# Shaping a nanobody against an antibiotic biosynthesis monooxygenase

A histidine at the end of a helix marks one edge of the site considered here, on a Bacillota protein of the antibiotic biosynthesis monooxygenase subfamily. Beside it lies a largely nonpolar helical surface, followed by a strand that carries an aspartate. The binder is a nanobody. All structures are generated by a model, and all effects on binding are computed from them rather than measured.

Target sequence: MTLVITENIVSNREEYLKLARAFAEDGRNDKGCHGMEVYLDPEKTDTVVFVSTWDAKEDFLGHVHGPSFAKHIPGMAPYYVSGSDRVLVDGL

Starting nanobody: QVQLQESGGGLVQPGGSLRLSCAASGGTLDVYVSSWVRQAPGEGREWVSSITGRPGGTFYADSVKGRFTIARDNVKNTLYLLMDSLKSDDTAVYYCAKFSRDPDGKNYFHWGQGTQVTVSS

In silico complex, binder last:
Amino acid sequence: MTLVITENIVSNREEYLKLARAFAEDGRNDKGCHGMEVYLDPEKTDTVVFVSTWDAKEDFLGHVHGPSFAKHIPGMAPYYVSGSDRVLVDGL
Amino acid sequence: QVQLQESGGGLVQPGGSLRLSCAASGGTLDVYVSSWVRQAPGEGREWVSSITGRPGGTFYADSVKGRFTIARDNVKNTLYLLMDSLKSDDTAVYYCAKFSRDPDGKNYFHWGQGTQVTVSS
Repeated sequence: MTLVITENIVSNREEYLKLARAFAEDGRNDKGCHGMEVYLDPEKTDTVVFVSTWDAKEDFLGHVHGPSFAKHIPGMAPYYVSGSDRVLVDGL
Repeated sequence: QVQLQESGGGLVQPGGSLRLSCAASGGTLDVYVSSWVRQAPGEGREWVSSITGRPGGTFYADSVKGRFTIARDNVKNTLYLLMDSLKSDDTAVYYCAKFSRDPDGKNYFHWGQGTQVTVSS
């Protein structure tokens, strides 16, 4: 099980959130995805966080090179300032 | 550092065709998606088309399906947009964009300077 936390700093959080929800709706159907949820940071009002879980790291890599990503991510570009992800595995 | 430069824009009559090019140099090798995005006067940016780095294909906004074709030449490191059956509504500045990740987990959008497409009768 692989957990991915993706933090995005954005210029218009309200508009970005609409796009992020549509992206997560498609993305959670990608191969090996067990969930993809969007969270807001109540203290950092320019931040939107994706939390997603995958069978393996390879499934996450398939997602970022795959159709849901290619369809949705370009439309988010106008609001995108910076971002990063952390790829974590269970300790079992 | 990635640099993107668009070319191939111009003035064309309705029903005409253009081919846009986006030459890429420098920068990150792990490109997740390459895209065309356009901006008409007084409007926000509108996604046009994307191509994946893996088998999964090409994608188009409904407004351009069947008329536009995205392609890339990995030898020339160049992204293309073939535009057919152009309409006045296609008038915009067209930007090349790439989304990539570095080894440390940071994500980047890279943008070109844009090329103007004008469709007028």

In the starting model, CDR1 and CDR2 surround that histidine, target H65, while CDR3 covers target F69, I73, A77 and Y80 and reaches the strand at G83 and D85. Each round mutates the current lead, the best design so far, beginning with this one.

## 1. Positions 54, 59 and 105

The first round combines R to S at position 54 and F to R at position 59, both in CDR2, with G to E at position 105 in CDR3. Binder R54 touches target L61 and hydrogen-bonds to H65, F59 rests on target P67 and A70, and G105 pairs its backbone with that of target D85.

As a result of these mutations, much of the predicted affinity is lost, and the lead stands. The variant cannot be placed reliably on the target, so no single mutation can be blamed.

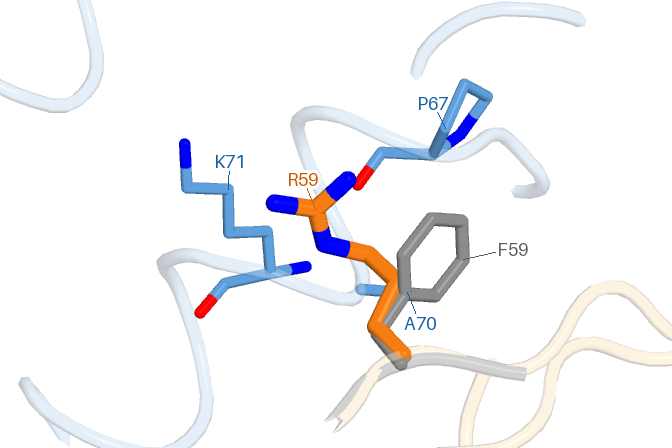
F to R at position 59, overlaid on the earlier pose, with the old side chain gray, the new one orange and target P67, A70 and K71 blue. The close-ups each come from a single predicted structure, whose polar contacts are dashed; a bond that most other predictions lack is treated as absent in the text.

## 2. Position 53

The mutation is G to S at position 53, where CDR2 only grazes target H65. Modeling suggests that the binder retains about the same affinity, and the lead is unchanged. The serine is just as peripheral, which may explain why it is tolerated, while framework V37 gains a contact with target P74.

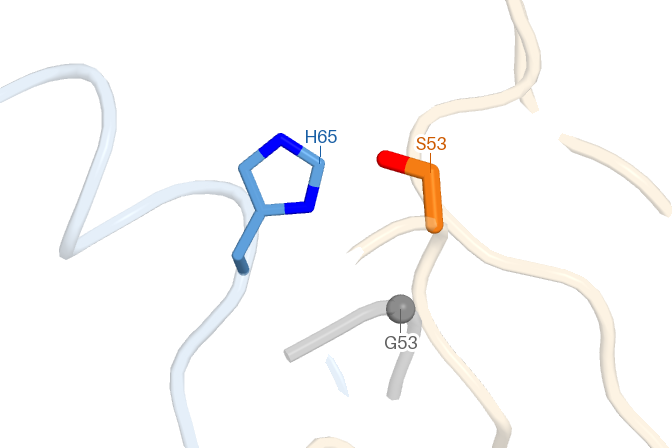
G to S at position 53, beside target H65.

## 3. Position 106

In CDR3, K to R at position 106 replaces a lysine that scarcely reaches target G83 and S84. The variant shows a predicted gain in affinity and becomes the current lead.

The arginine hydrogen-bonds to target S82 and lies against G83, and binder Y108 also meets target S82. These additions plausibly outweigh the loss of the contacts that binder R101 and G105 make with target D85, including a salt bridge.

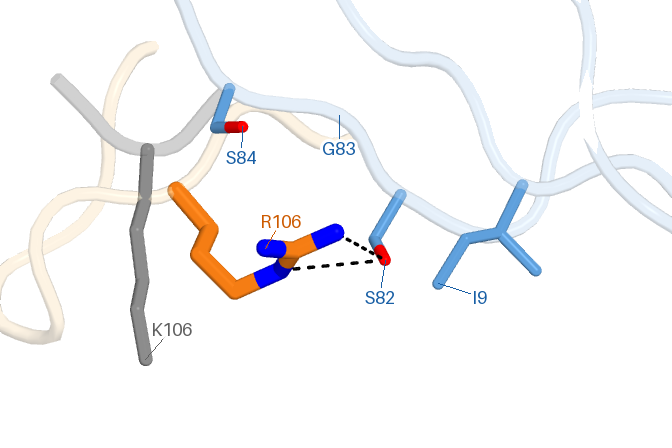
K to R at position 106, with target I9, S82, G83 and S84.

## 4. Position 53

G to Y at position 53 puts an aromatic ring on the CDR2 residue that brushes target H65. Per the model, binding moves neither appreciably up nor down, so the lead is kept. The tyrosine hardly engages the histidine, suggesting that its bulk stays outside the interface. Framework W47 picks up target K71.

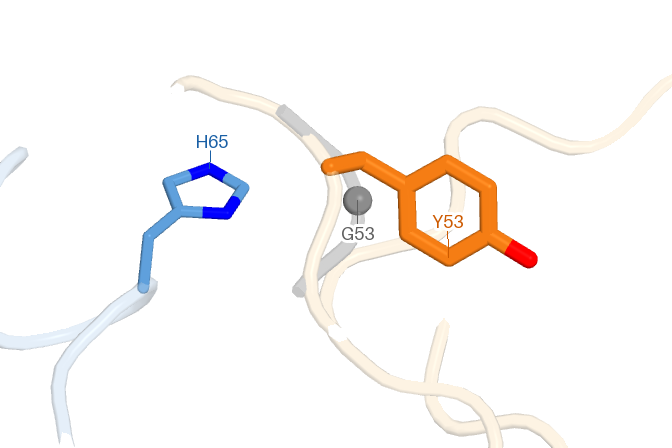
G to Y at position 53, beside target H65.

## 5. Positions 30, 99 and 107

D to Y at position 30 in CDR1 joins F to L at position 99 and N to Y at position 107 in CDR3. In the lead, D30 only skirts target H65, F99 spans target F69, I73 and Y80, and N107 hydrogen-bonds to target G83 and D85.

Grafting these mutations onto the current lead greatly loosens its predicted grip, and they are dropped. Y30 finds no stable partner, and L99 reaches only target F69. Y107 keeps both hydrogen bonds, but binder R106 and Y108 let go of the strand. The smaller residue at 99 is a plausible cause, though it is not tested alone.

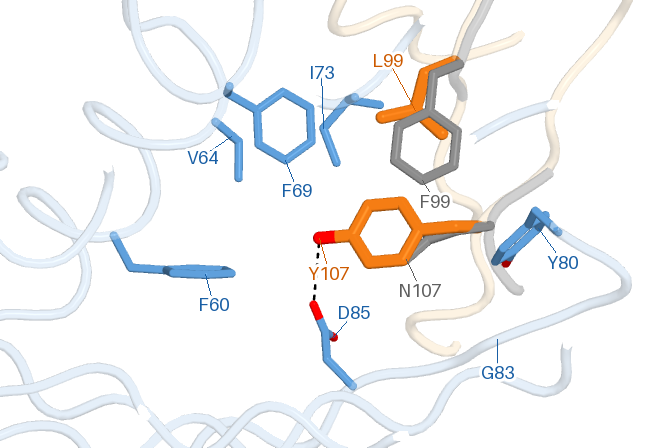
N to Y at position 107 and F to L at position 99, with target F69, I73, Y80, G83 and D85.

## 6. Positions 52, 54 and 109

This round makes T to H at position 52, R to S at position 54 and F to V at position 109. The two CDR2 residues lean on target H65, while F109 in CDR3 sits against target I73, P74, A77 and Y80.

Should these mutations be adopted, the target is expected to be held far more weakly, so the lead stays. No dependable pose emerges. Valine may be too small for the nonpolar patch, but the CDR2 changes could also be responsible.

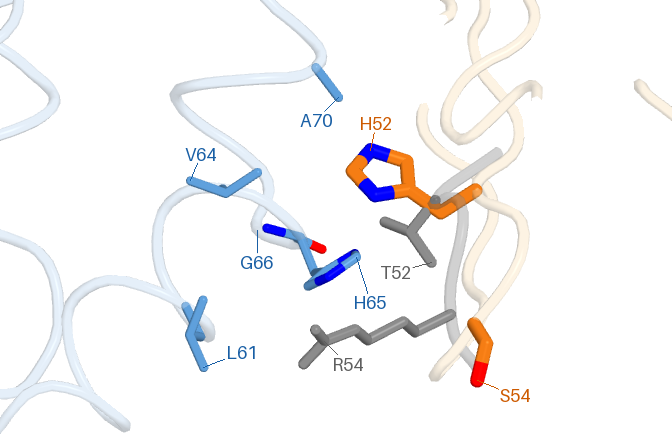
T to H at position 52 and R to S at position 54, near target L61, V64, H65, G66 and A70.

## 7. Positions 52, 59 and 109

Next come T to L at position 52, F to D at position 59 and F to M at position 109. On the target, the original residues contact H65, the P67 and A70 pair, and the patch from I73 to Y80, respectively.

As a result, predicted affinity falls steeply, and the variant is set aside. Its placement is too uncertain to assign contacts. Removing two aromatic rings and presenting a carboxylate to a nonpolar surface are both likely costs.

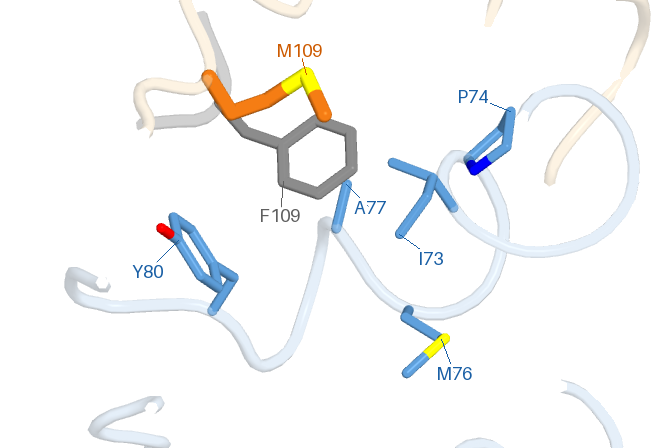
F to M at position 109, with target I73, P74, M76, A77 and Y80.

## 8. Positions 50, 52 and 109

S to E at position 50 accompanies T to L at position 52 and F to I at position 109. S50 in CDR2 hydrogen-bonds to the backbone of target A70, T52 touches target H65, and F109 covers the nonpolar patch.

Modeling suggests that the binder loses a great deal of affinity, leaving the lead in place. The model again settles on no trustworthy arrangement. A long, charged glutamate may fit poorly where serine approaches so closely, although its effect cannot be separated from the others.

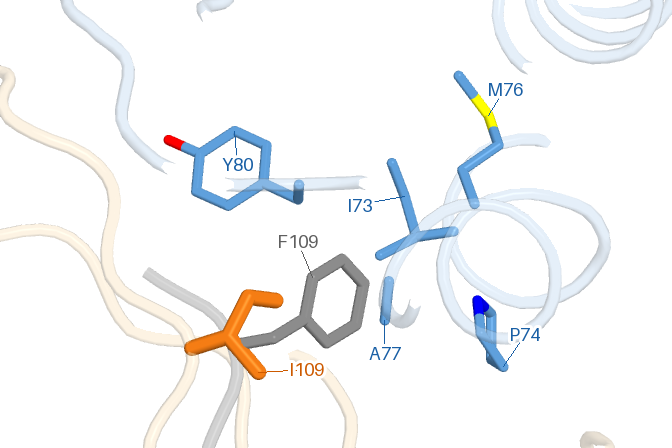
F to I at position 109, with target I73, P74, M76, A77 and Y80.

## 9. Position 109

F to Q at position 109 alone exchanges the ring lying on target I73, P74, A77 and Y80 for a polar amide. The variant shows a large predicted loss of affinity and is not kept.

Glutamine contacts only target A77, hydrogen-bonding to its backbone. Binder F99 also slips from target F69 and Y80 toward P74, although R101 regains its salt bridge to target D85. These polar contacts apparently cannot replace broad nonpolar packing, and the ring may also help to position F99.

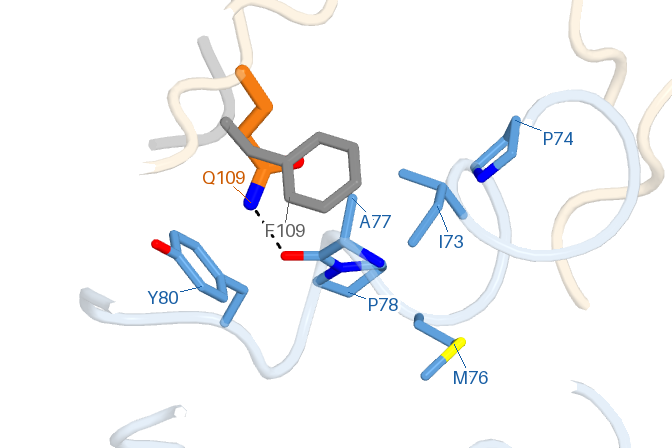
F to Q at position 109, with target I73, P74, A77 and Y80.

## 10. Position 106

R to S at position 106 removes the CDR3 arginine that hydrogen-bonds to target S82 and touches G83. Per the model, binding moves upward, and this variant becomes the current lead.

The serine itself has little contact with the target. The gains appear in CDR2, where G53 and R54 form backbone hydrogen bonds with target H65 and T52 reaches target P67. A short residue at 106 may let the nanobody seat differently, but local contacts do not explain the improvement.

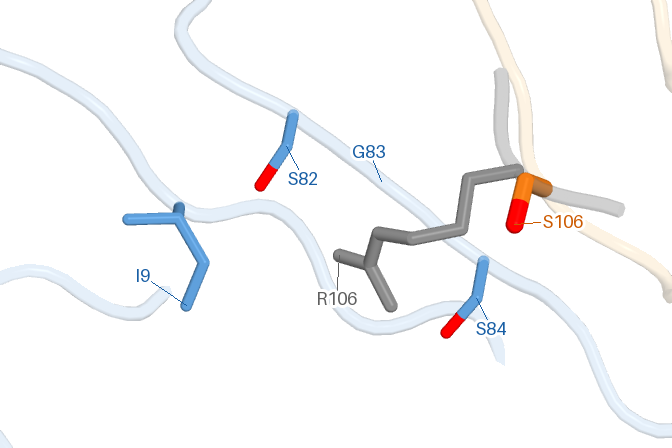
R to S at position 106, with target I9, S82, G83 and S84.

## 11. Position 32

In CDR1, Y to L at position 32 replaces a ring resting on target V64, H65 and F69. Grafting it onto the current lead markedly loosens the modelled grip, so tyrosine stays.

Leucine touches the same three residues. However, binder T52 loses target G66 and P67, and V33 trades target I73 for F69. The penalty may arise from this shift in the surrounding loops, since the contacts at 32 do not account for it.

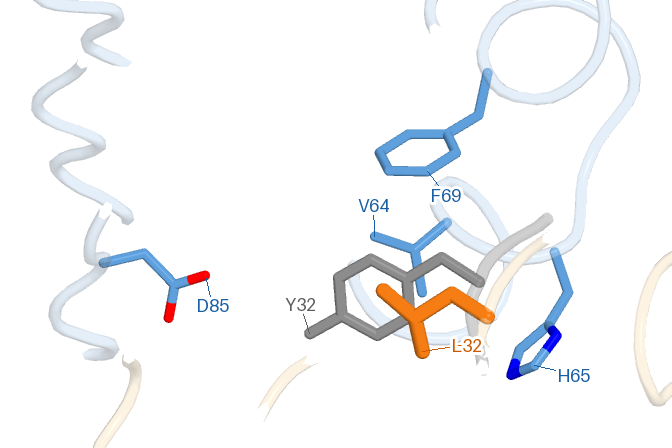
Y to L at position 32, with target V64, H65, F69 and D85.

## 12. Positions 51, 54 and 101

I to A at position 51 and R to K at position 54 in CDR2 are paired with R to G at position 101 in CDR3. I51 barely reaches target A70, and R54 packs and hydrogen-bonds with target H65. In this lead, R101 again forms a salt bridge with target D85.

Should the set be adopted, the target is predicted to be held much more weakly, and it is discarded. Without a reliable pose, the lost charge pair and a more flexible CDR3 are only candidate explanations.

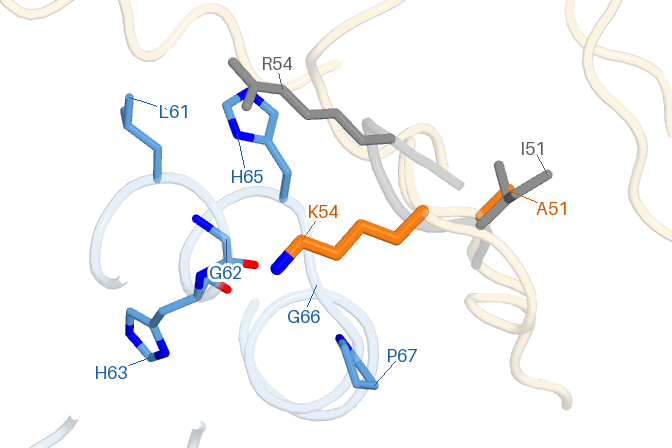
R to K at position 54 and I to A at position 51, overlaid on the earlier pose near target L61, H65, G66 and P67.

## 13. Position 109

F to W at position 109 enlarges the CDR3 ring that covers target I73, P74, A77 and Y80. As a result, predicted affinity is lost, and the lead keeps phenylalanine.

Tryptophan holds all four partners, but in CDR1, D30, Y32 and V33 lose target H65, F69 and I73, respectively. The patch seems to accept the larger ring, perhaps at the expense of the fit elsewhere in this particular design.

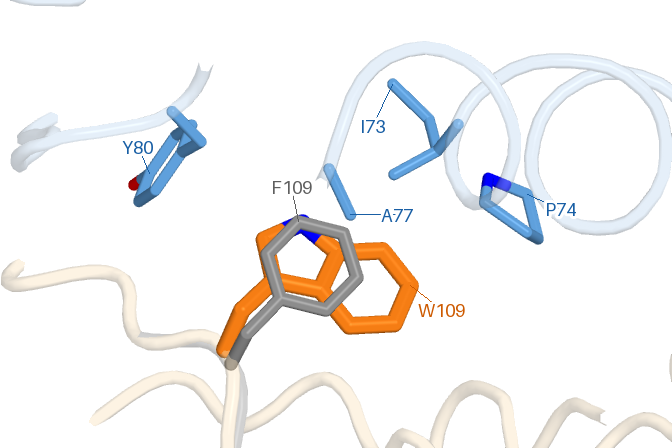
F to W at position 109, with target I73, P74, A77 and Y80.

## 14. Position 53

G to S at position 53 returns, now in a lead whose glycine shares a backbone hydrogen bond with target H65. Modeling suggests that the binder loses much of its affinity, and glycine is retained.

Serine still hydrogen-bonds to the histidine, but the backbone pairing disappears, as do the contacts of binder D30 with target H65 and binder T52 with target G66. The contrast with round 2 suggests that glycine's conformational freedom matters once this backbone engages the target.

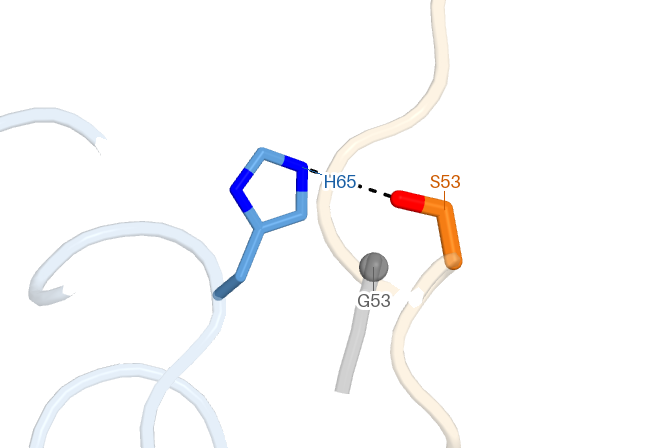
G to S at position 53, next to target H65.

## 15. Position 31

V to I at position 31 adds one carbon to a CDR1 residue at the fringe of target H65. The variant shows a predicted loss of affinity and is not carried forward.

Isoleucine does pack against the histidine, yet its neighbours D30, Y32 and V33 each give up a target contact, including the hydrogen bond from D30. The added bulk may displace the loop.

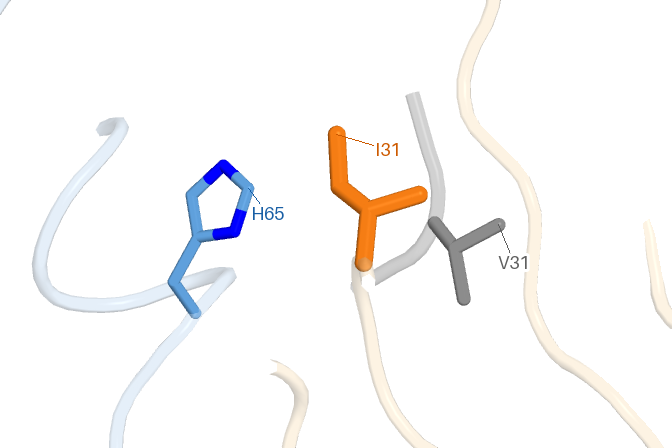
V to I at position 31, beside target H65.

## 16. Positions 53, 54 and 106

This round combines G to L at position 53, R to H at position 54 and S to A at position 106. Both CDR2 residues bond to the backbone of target H65, whereas S106 only brushes target G83 and S84.

Per the model, binding moves sharply downward, and the lead holds. L53 hardly touches the histidine, and binder D30 and Y32 lose it, although H54 and T52 hydrogen-bond to it. A106 remains peripheral. Loss of the glycine is a likely contributor, given round 14.

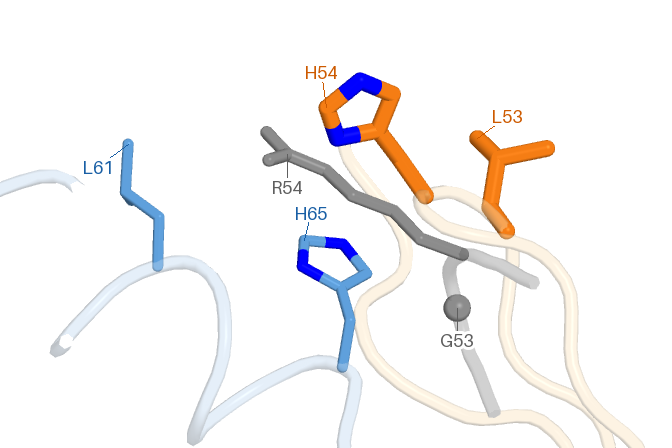
R to H at position 54 and G to L at position 53, with target L61 and H65.

## 17. Positions 32, 107 and 109

Y to L at position 32 comes with N to Y at position 107 and F to W at position 109. In CDR1, Y32 lies on target V64, H65 and F69. In CDR3, N107 hydrogen-bonds to target Y80, G83 and D85, and F109 covers the nonpolar patch.

Grafting these mutations onto the current lead greatly improves its predicted grip, and the variant takes the lead. L32 and W109 keep their predecessors' partners. Y107 gives up the bond to target Y80 but preserves the other two and lies along target G83, S84 and D85. Binder V33 moves from target I73 to F69, and framework W111 leaves target A77.

The mutations at 32 and 109 are each unfavourable alone, and Y107 otherwise appears only in a losing combination. The three may accommodate one another, with a smaller residue on one side making room for larger rings on the other, but none can be given the credit individually.

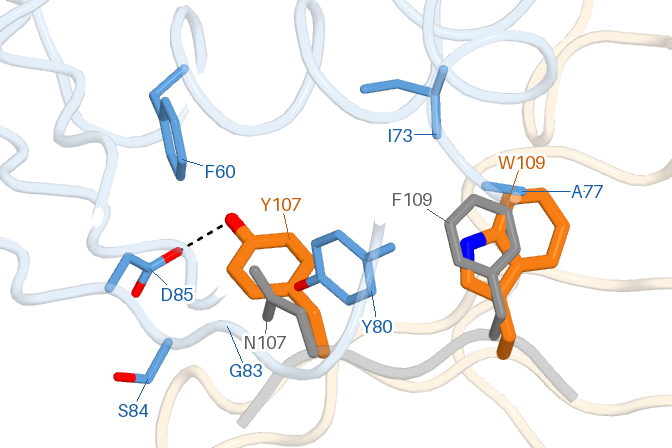
N to Y at position 107 and F to W at position 109, with target I73, A77, Y80, G83, S84 and D85.

## What the target asks of a binder

The best design overall is that of round 17, predicted to bind far better than the start. It carries Y to L at position 32, K to S at position 106, N to Y at position 107 and F to W at position 109.

Final nanobody: QVQLQESGGGLVQPGGSLRLSCAASGGTLDVLVSSWVRQAPGEGREWVSSITGRPGGTFYADSVKGRFTIARDNVKNTLYLLMDSLKSDDTAVYYCAKFSRDPDGSYYWHWGQGTQVTVSS

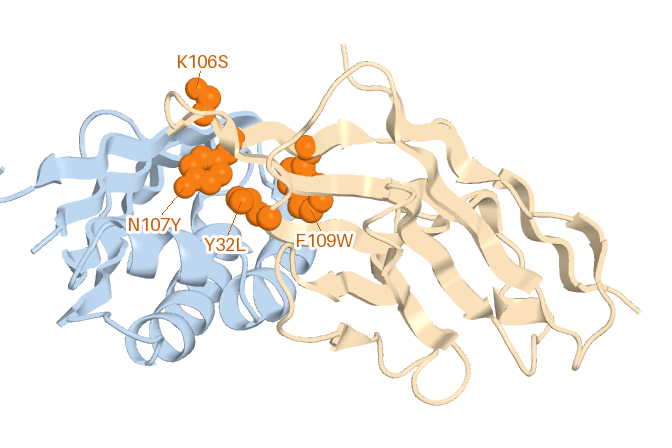
The final complex, with the target pale blue, the binder pale orange and the side chains that differ from the start as orange spheres.

The predictions favor aromatic cover for the target's nonpolar helical surface. Binder W109 lies on target I73, P74, A77 and Y80, F99 on target F69, I73 and Y80, and F59 on target P67, A70 and K71. Around target H65, they favor a close fit, with hydrogen bonds from binder D30 and the backbones of G53 and R54, nonpolar packing from position 32, and small polar residues nearby at 50 and 52. Along the target strand, the preferred design pairs backbones through G105 and Y107, offers R101 as a counter-charge to target D85, and keeps a short serine at 106.

The predictions disfavor every tested variant lacking an aromatic ring at 109, as well as extra bulk at 31 and replacement of G53 once its backbone is engaged. Changes at 50, 52, 54, 59, 99 and 101 fare poorly too, but are tested only in combinations, so the individual evidence is weaker. Finally, the predictions favor L32, Y107 and W109 as a set, and argue against introducing either the leucine or the tryptophan alone.